The starting design is an antibody Fv set against the methylated-DNA–[protein]-cysteine S-methyltransferase of an Anaerolineae bacterium. Every structure and outcome here comes from computation, with nothing measured. Residues are numbered sequentially along each chain, not by an antibody convention.

Target: MPDFYGQVYALVRAIPPGQVLNYGAVAAWLGQPRAARAVGYALNRLPPGSDIPWHRVVGKRGSQGKISLRAFQYSVEEQIARLRAEGVVFDAEAQFPLDRYLWQPDPAEVAHLLKTTSEADAAPPSPPTATNHSSDG

Starting design: VH: QVQLVQSGAEVKKPGASVKVSCKASGYTFTNAATHWVRQAPGQGLEWMGYIFFRSGDAEYNQKFKDRVTMTRDTSTSTVYMELSSLRSEDTAVYYCARRASLGSQELYWGQGTLVTVSS VL: DVVMTQSPLSLPVTLGQPASISCRSSQSLLYYPGKTFLHWFQQRPGQSPRRLIYKVSNRLSGVPDRFSGSGSGTDFTLKISRVEAEDVGVYYCSQETPNSVTFGGGTKVEIK

Backbone model:
């Protein structure tokens, strides 16, 4: 696959703590509004211990966010726990109002993320020049 | 609250250049763009361009692309806009504006910098 | 290039009465399904502008609920249900794309 998976990772990395995107919204921001399933496939290919915040990508049912099994290597309970730690409030059905937590970036910011990180995120950091983890905000 | 503090007013002659600064208080490393917008006396708002603080990448309004340069200094949390070959119609208040973060919808504006171009 | 046209340019209003400001774009502002990056700004006399409404209809925190935005495609409206003295100023619509921002010409709201 060309850059689609790398674009998913770049966009998802930028989702702020306590905010989310649904799979369809990720696909739509990437100009592929019908590719929600492919977003799930991309997230399933993340290596164990990835710092990409896959837990901030959720399923959608009507106006509600819900935890989806599209990232089948991760447990529903783990995703809920991570989102709760970031301030997301779930109801008794393990859902939440999507519009309250939906990340709404500007078009320039998304375009910039996809432009700059498509090369940077494709190259894994090496130990001697490891990315300074304190310098990334 | 993010505060954007701009440099003071400037008086320039036609043909000169001006460099306006915009300094953010607190943590300034963000993926959000900083925009520059100007307003000539009695006129509306005109977008000049934006710069991303972390990368230094900029995008300019085609009207100004030959005369505007935006830069940043990460050590001082400051963004700059430089406009060259000044004309009398460049007399305006110049504003910087940005969001506090990609998660914020509020847009914070500097106080504005009056640049007067007169012979 | 997207051109944003506001009307009216000047809007004298009696206190407590409604005000309505129109913004029309030269082309559809639908960036992709369900996304329109049309914003409204207020500039009070002698102050920097501030954003009131983002993405057509979303009020920012601290913006009174008498302000509302609506519209789609090329036609957008800002309404003030009951104008108050502090609402005096110039109102601008704007649109954005990944590499361009365009403002309307402004609408001056004043109390008569």
């Amino acid at each position: 696959m060309p850059d689609f998976y790398g674009q998913v990772y770049a966009l998802v990395r930028a989702i702020p703590p306590g905010q989310v995107l649904n799979y369809g919204a990720v696909a739509a921001w990437l100009g592929q509004p019908r590719a929600a399933r492919a977003v799930g496939y991309a997230l399933n290919r993340l290596p164990p211990g990835s710092d990409i915040p896959w837990h901030r990508v959720v399923g959608k049912r009507g106006s509600q966010g819900k935890i989806s099994l599209r990232a089948f290597q991760y447990s529903v309970e783990e995703q809920i726990a991570r989102l709760r730690a970031e301030g997301v409030v779930f109801d008794a059905e393990a859902q939440f109002p999507l519009d309250r937590y939906l990340w709404q970036p500007d078009p320039a910011e998304v375009a910039h993320l996809l432009k700059t990180t498509s090369e940077a995120d494709a190259a894994p950091p090496s130990p001697p020049t490891a990315t300074n983890h304190s310098s990334d905000g | 609250q993010v505060q954007l503090v701009q440099s003071g007013a400037e008086v320039k002659k036609p043909g000169a250049s001006v460099k306006v600064s915009c300094k953010a208080s607190g943590y300034t490393f963000t993926n959000a763009a900083t925009h520059w917008v100007r307003q000539a006396p009695g006129q509306g708002l005109e977008w000049m361009g934006y710069i991303f603080f972390r990368s230094g990448d900029a995008e300019y309004n085609q009207k100004f692309k030959d005369r505007v340069t935006m830069t940043r200094d990460t050590s001082t949390s400051t963004v700059y806009m430089e406009l060259s070959s000044l004309r009398s119609e460049d007399t305006a208040v110049y504003y910087c504006a940005r969001r506090a973060s990609l998660g914020s919808q509020e847009l914070y504006w500097g106080q504005g910098t009056l640049v007067t171009v007169s012979s | 290039d997207v051109v944003m046209t506001q009307s009216p340019l000047s809007l004298p209003v009696t206190l407590g009465q409604p005000a309505s400001i129109s913004c029309r774009s030269s082309q559809s502002l639908l960036y992709y399904p369900g996304k329109t990056f049309l914003h409204w700004f207020q500039q009070r006399p002698g102050q920097s502008p501030r954003r009131l409404i983002y993405k057509v209809s979303n009020r920012l925190s601290g913006v009174p609920d008498r302000f509302s935005g609506s519209g789609s495609g090329t036609d957008f409206t800002l309404k003030i249900s009951r104008v108050e003295a502090e609402d005096v100023g110039v109102y601008y619509c704007s649109q954005e794309t990944p590499n361009s921002v365009t403002f309307g010409g402004g609408t001056k709201v004043e109390i008569k």

The Fv sits across a target loop, Leu102 to Asp106, and the helix that follows it. In CDR-H3, heavy Arg99 forms salt bridges with target Asp106 and Glu109, while heavy Leu102, Gly103 and Gln105 hydrogen-bond to target Trp103, Gln19 and Gln104, respectively. CDR-H2 lies along target Ala108, Glu109 and His112. The light chain covers target Trp29 and Pro107 with ring-shaped side chains. Each step mutates the template, the best design so far.

## Step 1: light Phe37Tyr

With light Phe37Tyr, the binder is expected to bind less tightly. Both rings, in CDR-L1, rest against target Trp29 and Pro107, so the contacts do not explain the loss. The added hydroxyl may be poorly accommodated beside this largely nonpolar patch. Phenylalanine stays.

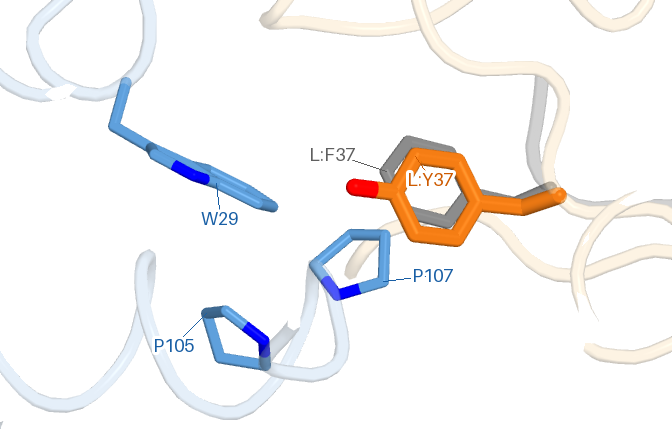
Light Phe37Tyr beside target Trp29, Pro105 and Pro107, with the old side chain gray, the new one orange and the target's residues blue. The close-ups each come from a single predicted structure, whose polar contacts are dashed; the text counts only contacts that most of the models share.

## Step 2: light Pro98Phe

The binder with light Pro98Phe is predicted to be a far weaker hit than the template. The CDR-L3 proline fits against target Pro107 and Ala111, whereas the mutant cannot be placed with confidence. Phenylalanine is bulkier and lacks proline's restraint on the backbone, and either difference could matter. The mutation is dropped.

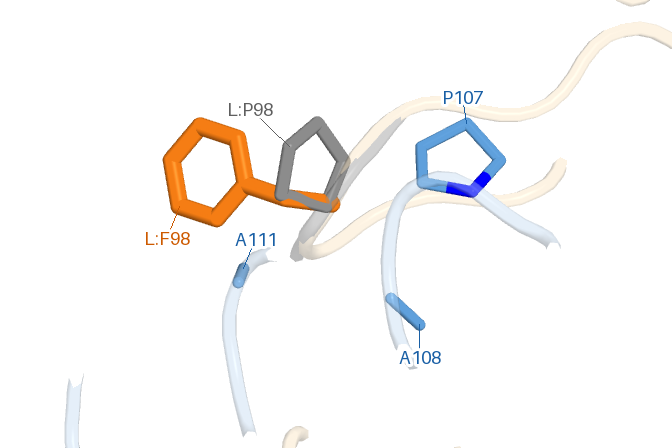
Light Pro98Phe near target Pro107, Ala108 and Ala111.

## Step 3: heavy Phe52Tyr and Ser55Gly

Heavy Phe52Tyr and Ser55Gly together greatly loosen the predicted hold on the target. In the template's CDR-H2, Phe52 lies against target Glu109 and His112, and Ser55 hydrogen-bonds to that histidine. The mutant has no reliable pose. Glycine removes the serine's hydroxyl and tyrosine makes the ring more polar, but their effects cannot be separated. Neither is kept.

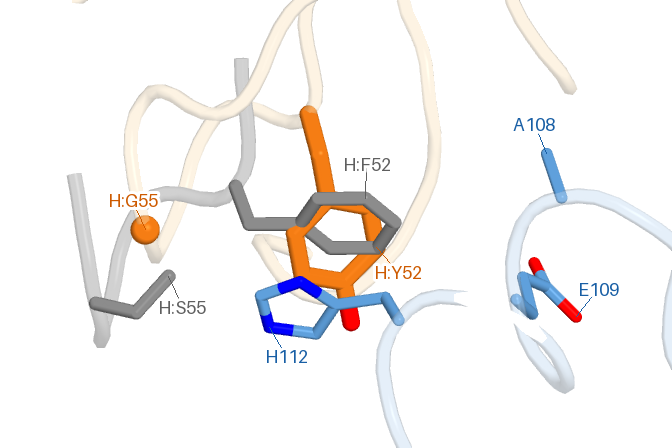
Heavy Phe52Tyr and Ser55Gly near target Ala108, Glu109 and His112.

## Step 4: heavy Arg54Gly

The heavy Arg54Gly variant's computed binding parallels the template's. Neither residue at this CDR-H2 position makes a lasting contact with the target, which probably explains why losing a long, charged side chain matters so little. Elsewhere, light Lys55 trades a hydrogen bond to the backbone of target Gln104 for one to its side chain. The template stands.

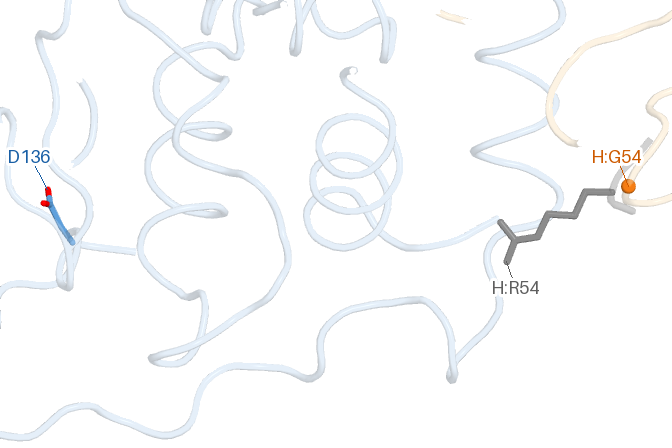
Heavy Arg54Gly, shown with target Asp136.

## Step 5: light Tyr54Leu and Pro98Phe

With light Tyr54Leu and Pro98Phe, the binder is expected to bind less tightly. The framework tyrosine only grazes target Gln104, and leucine loses even that. Light Phe98 here reaches target Pro107 and Ala111, as proline does, but the pose shifts. Light Lys55 bonds to the side chain of target Gln104, while heavy Leu102, Gly103 and Gln105 all lose their hydrogen bonds to the target.

The ring can thus be housed, perhaps at the cost of unseating CDR-H3, although the leucine's part is unknown. Both mutations are discarded.

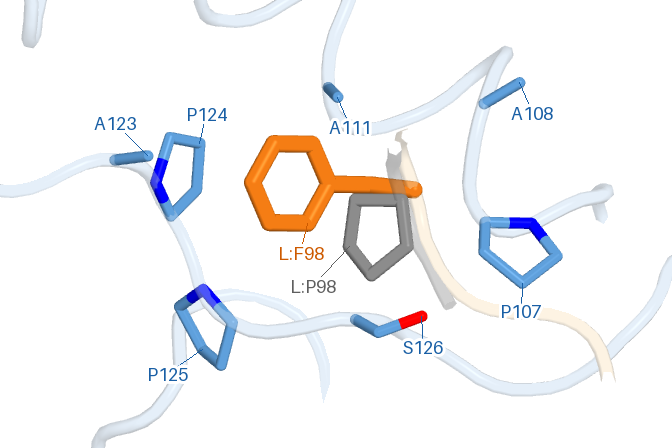
Light Pro98Phe with target Pro107, Ala108, Ala111 and Ala123 to Ser126, the old binder laid onto the new pose.

## Step 6: light Glu96Tyr

The binder with light Glu96Tyr is predicted to be a hit comparable to the template. The CDR-L3 glutamate touches target Asp106 and Pro107, putting like charges close together. Tyrosine removes that repulsion and contacts target Asp106 and Ala108. Heavy Asp57 also gains a salt bridge to target Lys115, and light Pro33 meets target Trp29. The contacts look more favorable and do not explain the lack of gain. Glutamate remains.

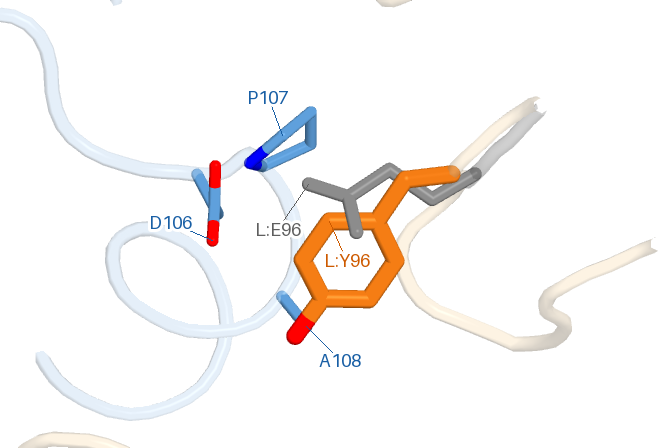
Light Glu96Tyr beside target Asp106, Pro107 and Ala108.

## Step 7: heavy Arg99Asp

Heavy Arg99Asp leaves the modelled hold on the target far looser. Arginine pairs with both target Asp106 and Glu109, while the aspartate mutant finds no dependable pose. Reversing the charge probably turns attraction to this acidic pair into repulsion. The mutation is rejected.

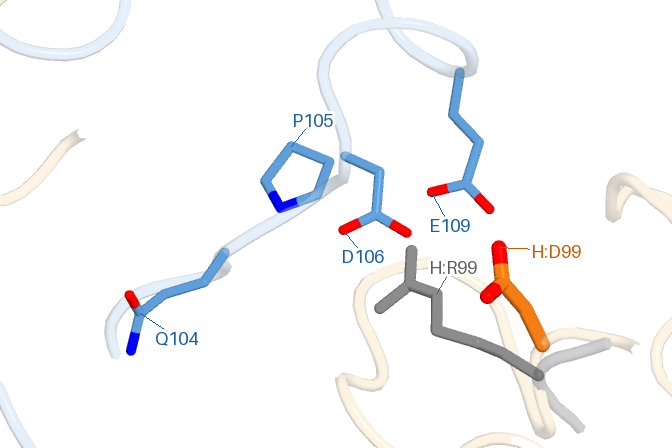
Heavy Arg99Asp near target Gln104, Pro105, Asp106 and Glu109, the variant laid onto the earlier design's pose.

## Step 8: heavy Asp57Gly

The heavy Asp57Gly variant underperforms the template in predicted binding. Aspartate rests against target His112, and glycine has no side chain to replace that contact. A new salt bridge from heavy Glu59 to target Lys115 apparently does not compensate, and glycine may also make CDR-H2 more flexible. Aspartate is retained.

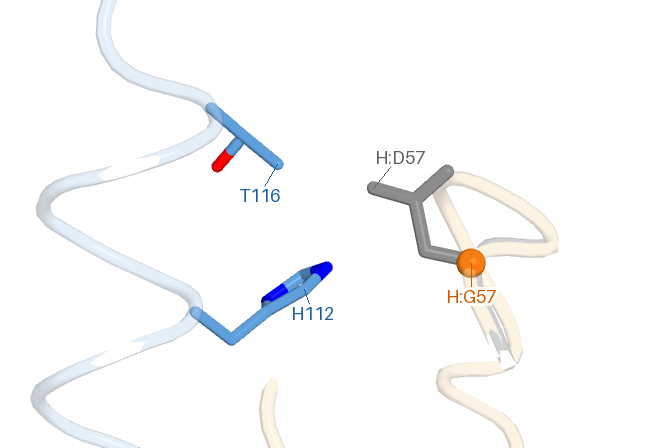
Heavy Asp57Gly near target His112 and Thr116.

## Step 9: heavy Tyr50Ala

With heavy Tyr50Ala, the binder is expected to bind much less tightly. The CDR-H2 tyrosine covers target Ala108, and without it the pose becomes uncertain. So small a target side chain probably needs a large partner to fill the space above it. The template is unchanged.

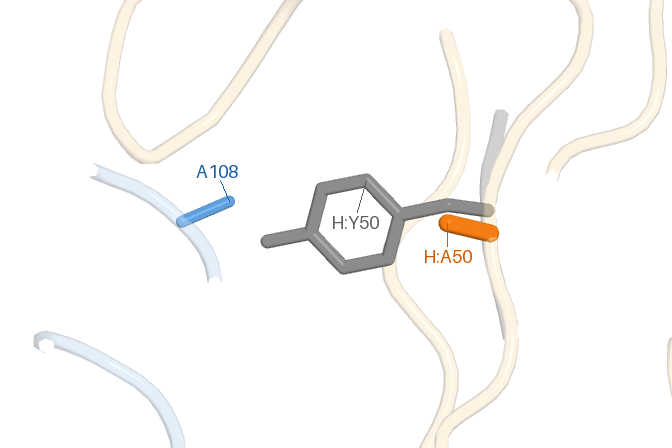
Heavy Tyr50Ala opposite target Ala108.

## Step 10: heavy Tyr50Phe and Gly103Ala

The binder with heavy Tyr50Phe and Gly103Ala is predicted to be a stronger hit than the template. Phenylalanine still covers target Ala108, suggesting that the ring matters more than the hydroxyl. Heavy Ala103 preserves the backbone hydrogen bond to target Gln19 and adds a methyl group against target Pro16. Light Tyr32 and Pro98 lose touch with target Ala28 and Ala111, respectively.

The new nonpolar contact is a plausible benefit, but neither mutation is tested alone. Both enter the template.

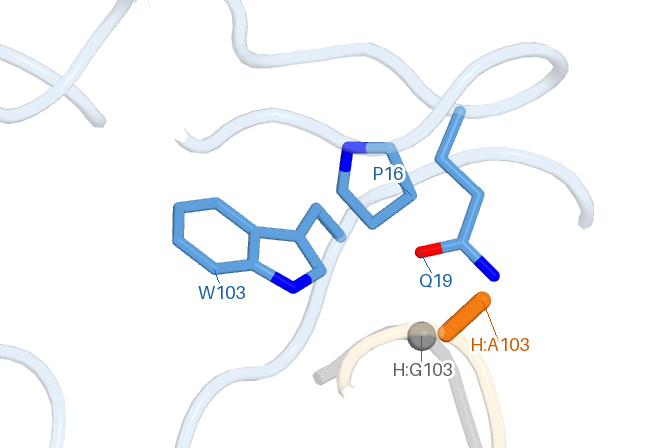
Heavy Gly103Ala beside target Pro16, Gln19 and Trp103.

## Step 11: heavy Arg99Lys

Heavy Arg99Lys tightens the computed hold on the target. Lysine makes the same salt bridges as arginine, to target Asp106 and Glu109, so the contacts alone do not account for the gain. Its smaller charged tip may fit the acidic pair more easily. Together with the aspartate result, this points to a need for positive charge here. Lysine is carried forward.

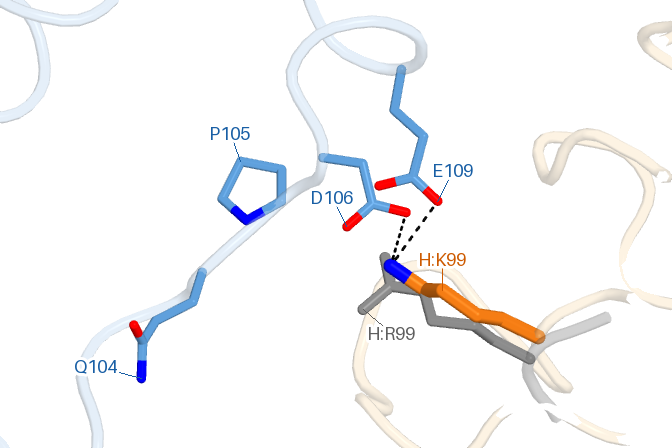
Heavy Arg99Lys near target Gln104, Pro105, Asp106 and Glu109.

## Step 12: light Tyr31Gln

The light Tyr31Gln variant's predicted binding is on a par with the template's. This CDR-L1 tyrosine touches target Trp29 and Pro107 in the starting design, but has no persistent contact in the current template, and neither does glutamine. There seems to be little to lose or gain. Tyrosine stays.

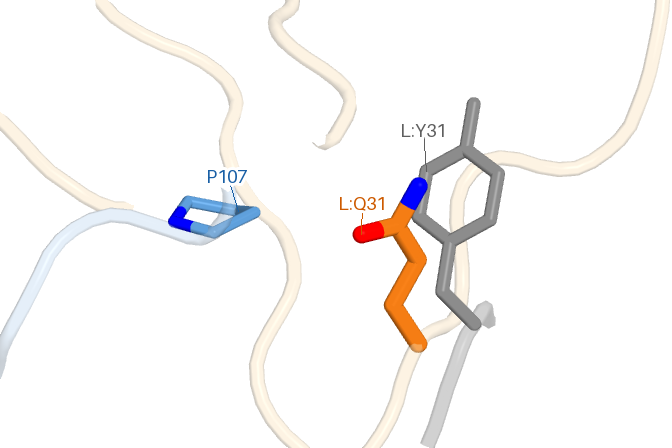
Light Tyr31Gln, shown with target Pro107.

## Step 13: heavy Ala32Val

With heavy Ala32Val, the binder is expected to bind more tightly. Both side chains only brush target Glu109, but the neighboring heavy Asn31 gains a hydrogen bond to target His112. The branched valine may act indirectly, settling CDR-H1 where the asparagine can reach. Valine joins the template.

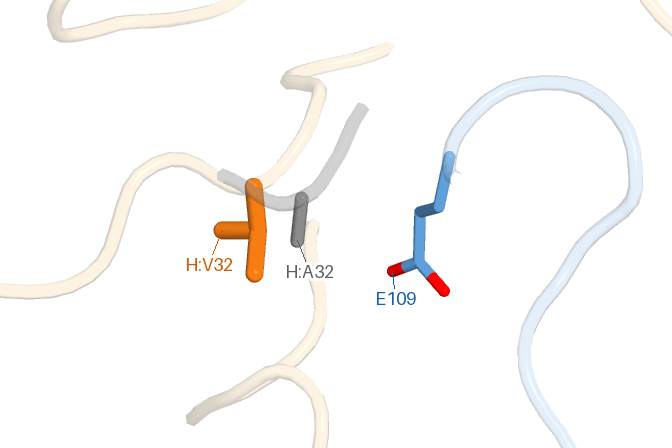
Heavy Ala32Val near target Glu109.

## Step 14: heavy Ser55Ile and Leu102Gln

The binder with heavy Ser55Ile and Leu102Gln is predicted to be a far weaker hit than the template. Isoleucine cannot make serine's hydrogen bond to target His112 and merely skims target Leu113. Glutamine touches target Pro16, giving up leucine's backbone bond to target Trp103 and its contact with target Glu109.

The pose shifts, bringing heavy Ala33 against target Glu109 and letting heavy Glu59 bond to target His112. However, heavy Asn31 loses that histidine, heavy Phe52 leaves target Ala108, and heavy Lys99 loses its salt bridge to target Glu109. Either mutation could drive the rearrangement, and neither is kept.

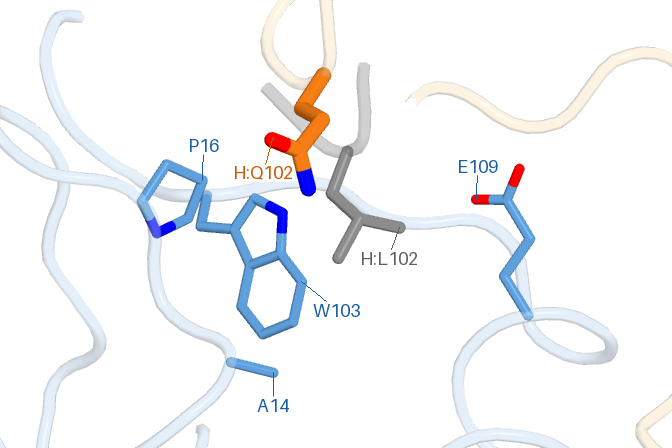
Heavy Leu102Gln with target Ala14, Pro16, Trp103 and Glu109.

## The resulting design

The best design is the template from step 13, with heavy Ala32Val, Tyr50Phe, Arg99Lys and Gly103Ala and an unaltered light chain. Its interface is modelled with confidence, and its predicted binding is far better than at the start.

Final design: VH: QVQLVQSGAEVKKPGASVKVSCKASGYTFTNVATHWVRQAPGQGLEWMGFIFFRSGDAEYNQKFKDRVTMTRDTSTSTVYMELSSLRSEDTAVYYCARKASLASQELYWGQGTLVTVSS VL: DVVMTQSPLSLPVTLGQPASISCRSSQSLLYYPGKTFLHWFQQRPGQSPRRLIYKVSNRLSGVPDRFSGSGSGTDFTLKISRVEAEDVGVYYCSQETPNSVTFGGGTKVEIK

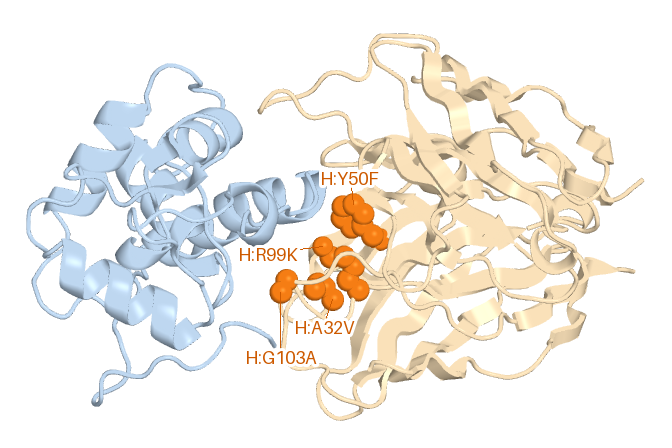
The whole final complex, with the target pale blue, the binder pale orange and the side chains that differ from the start as orange spheres.

## What this target wants

The predictions favor a positive charge at heavy 99, preferably lysine, facing target Asp106 and Glu109. They favor an aromatic ring at heavy 50 over target Ala108, and light Phe37 and Pro98 around target Pro107. In the best model, target His112 is ringed by polar partners, heavy Asn31, Ser55 and Asp57, with heavy Phe52 alongside and valine preferred at heavy 32. CDR-H3 hydrogen-bonds to target Gln19, Trp103 and Gln104, with room for alanine at heavy 103 against target Pro16.

The predictions disfavor an acid at heavy 99, stripping the side chain from heavy 50 or 57, a hydroxyl on light Phe37 and a bulky ring at light 98. Replacing heavy Ser55 together with Phe52 or Leu102 also fares badly. Heavy 54 and light 31 and 96 tolerate the substitutions tried, with no predicted gain.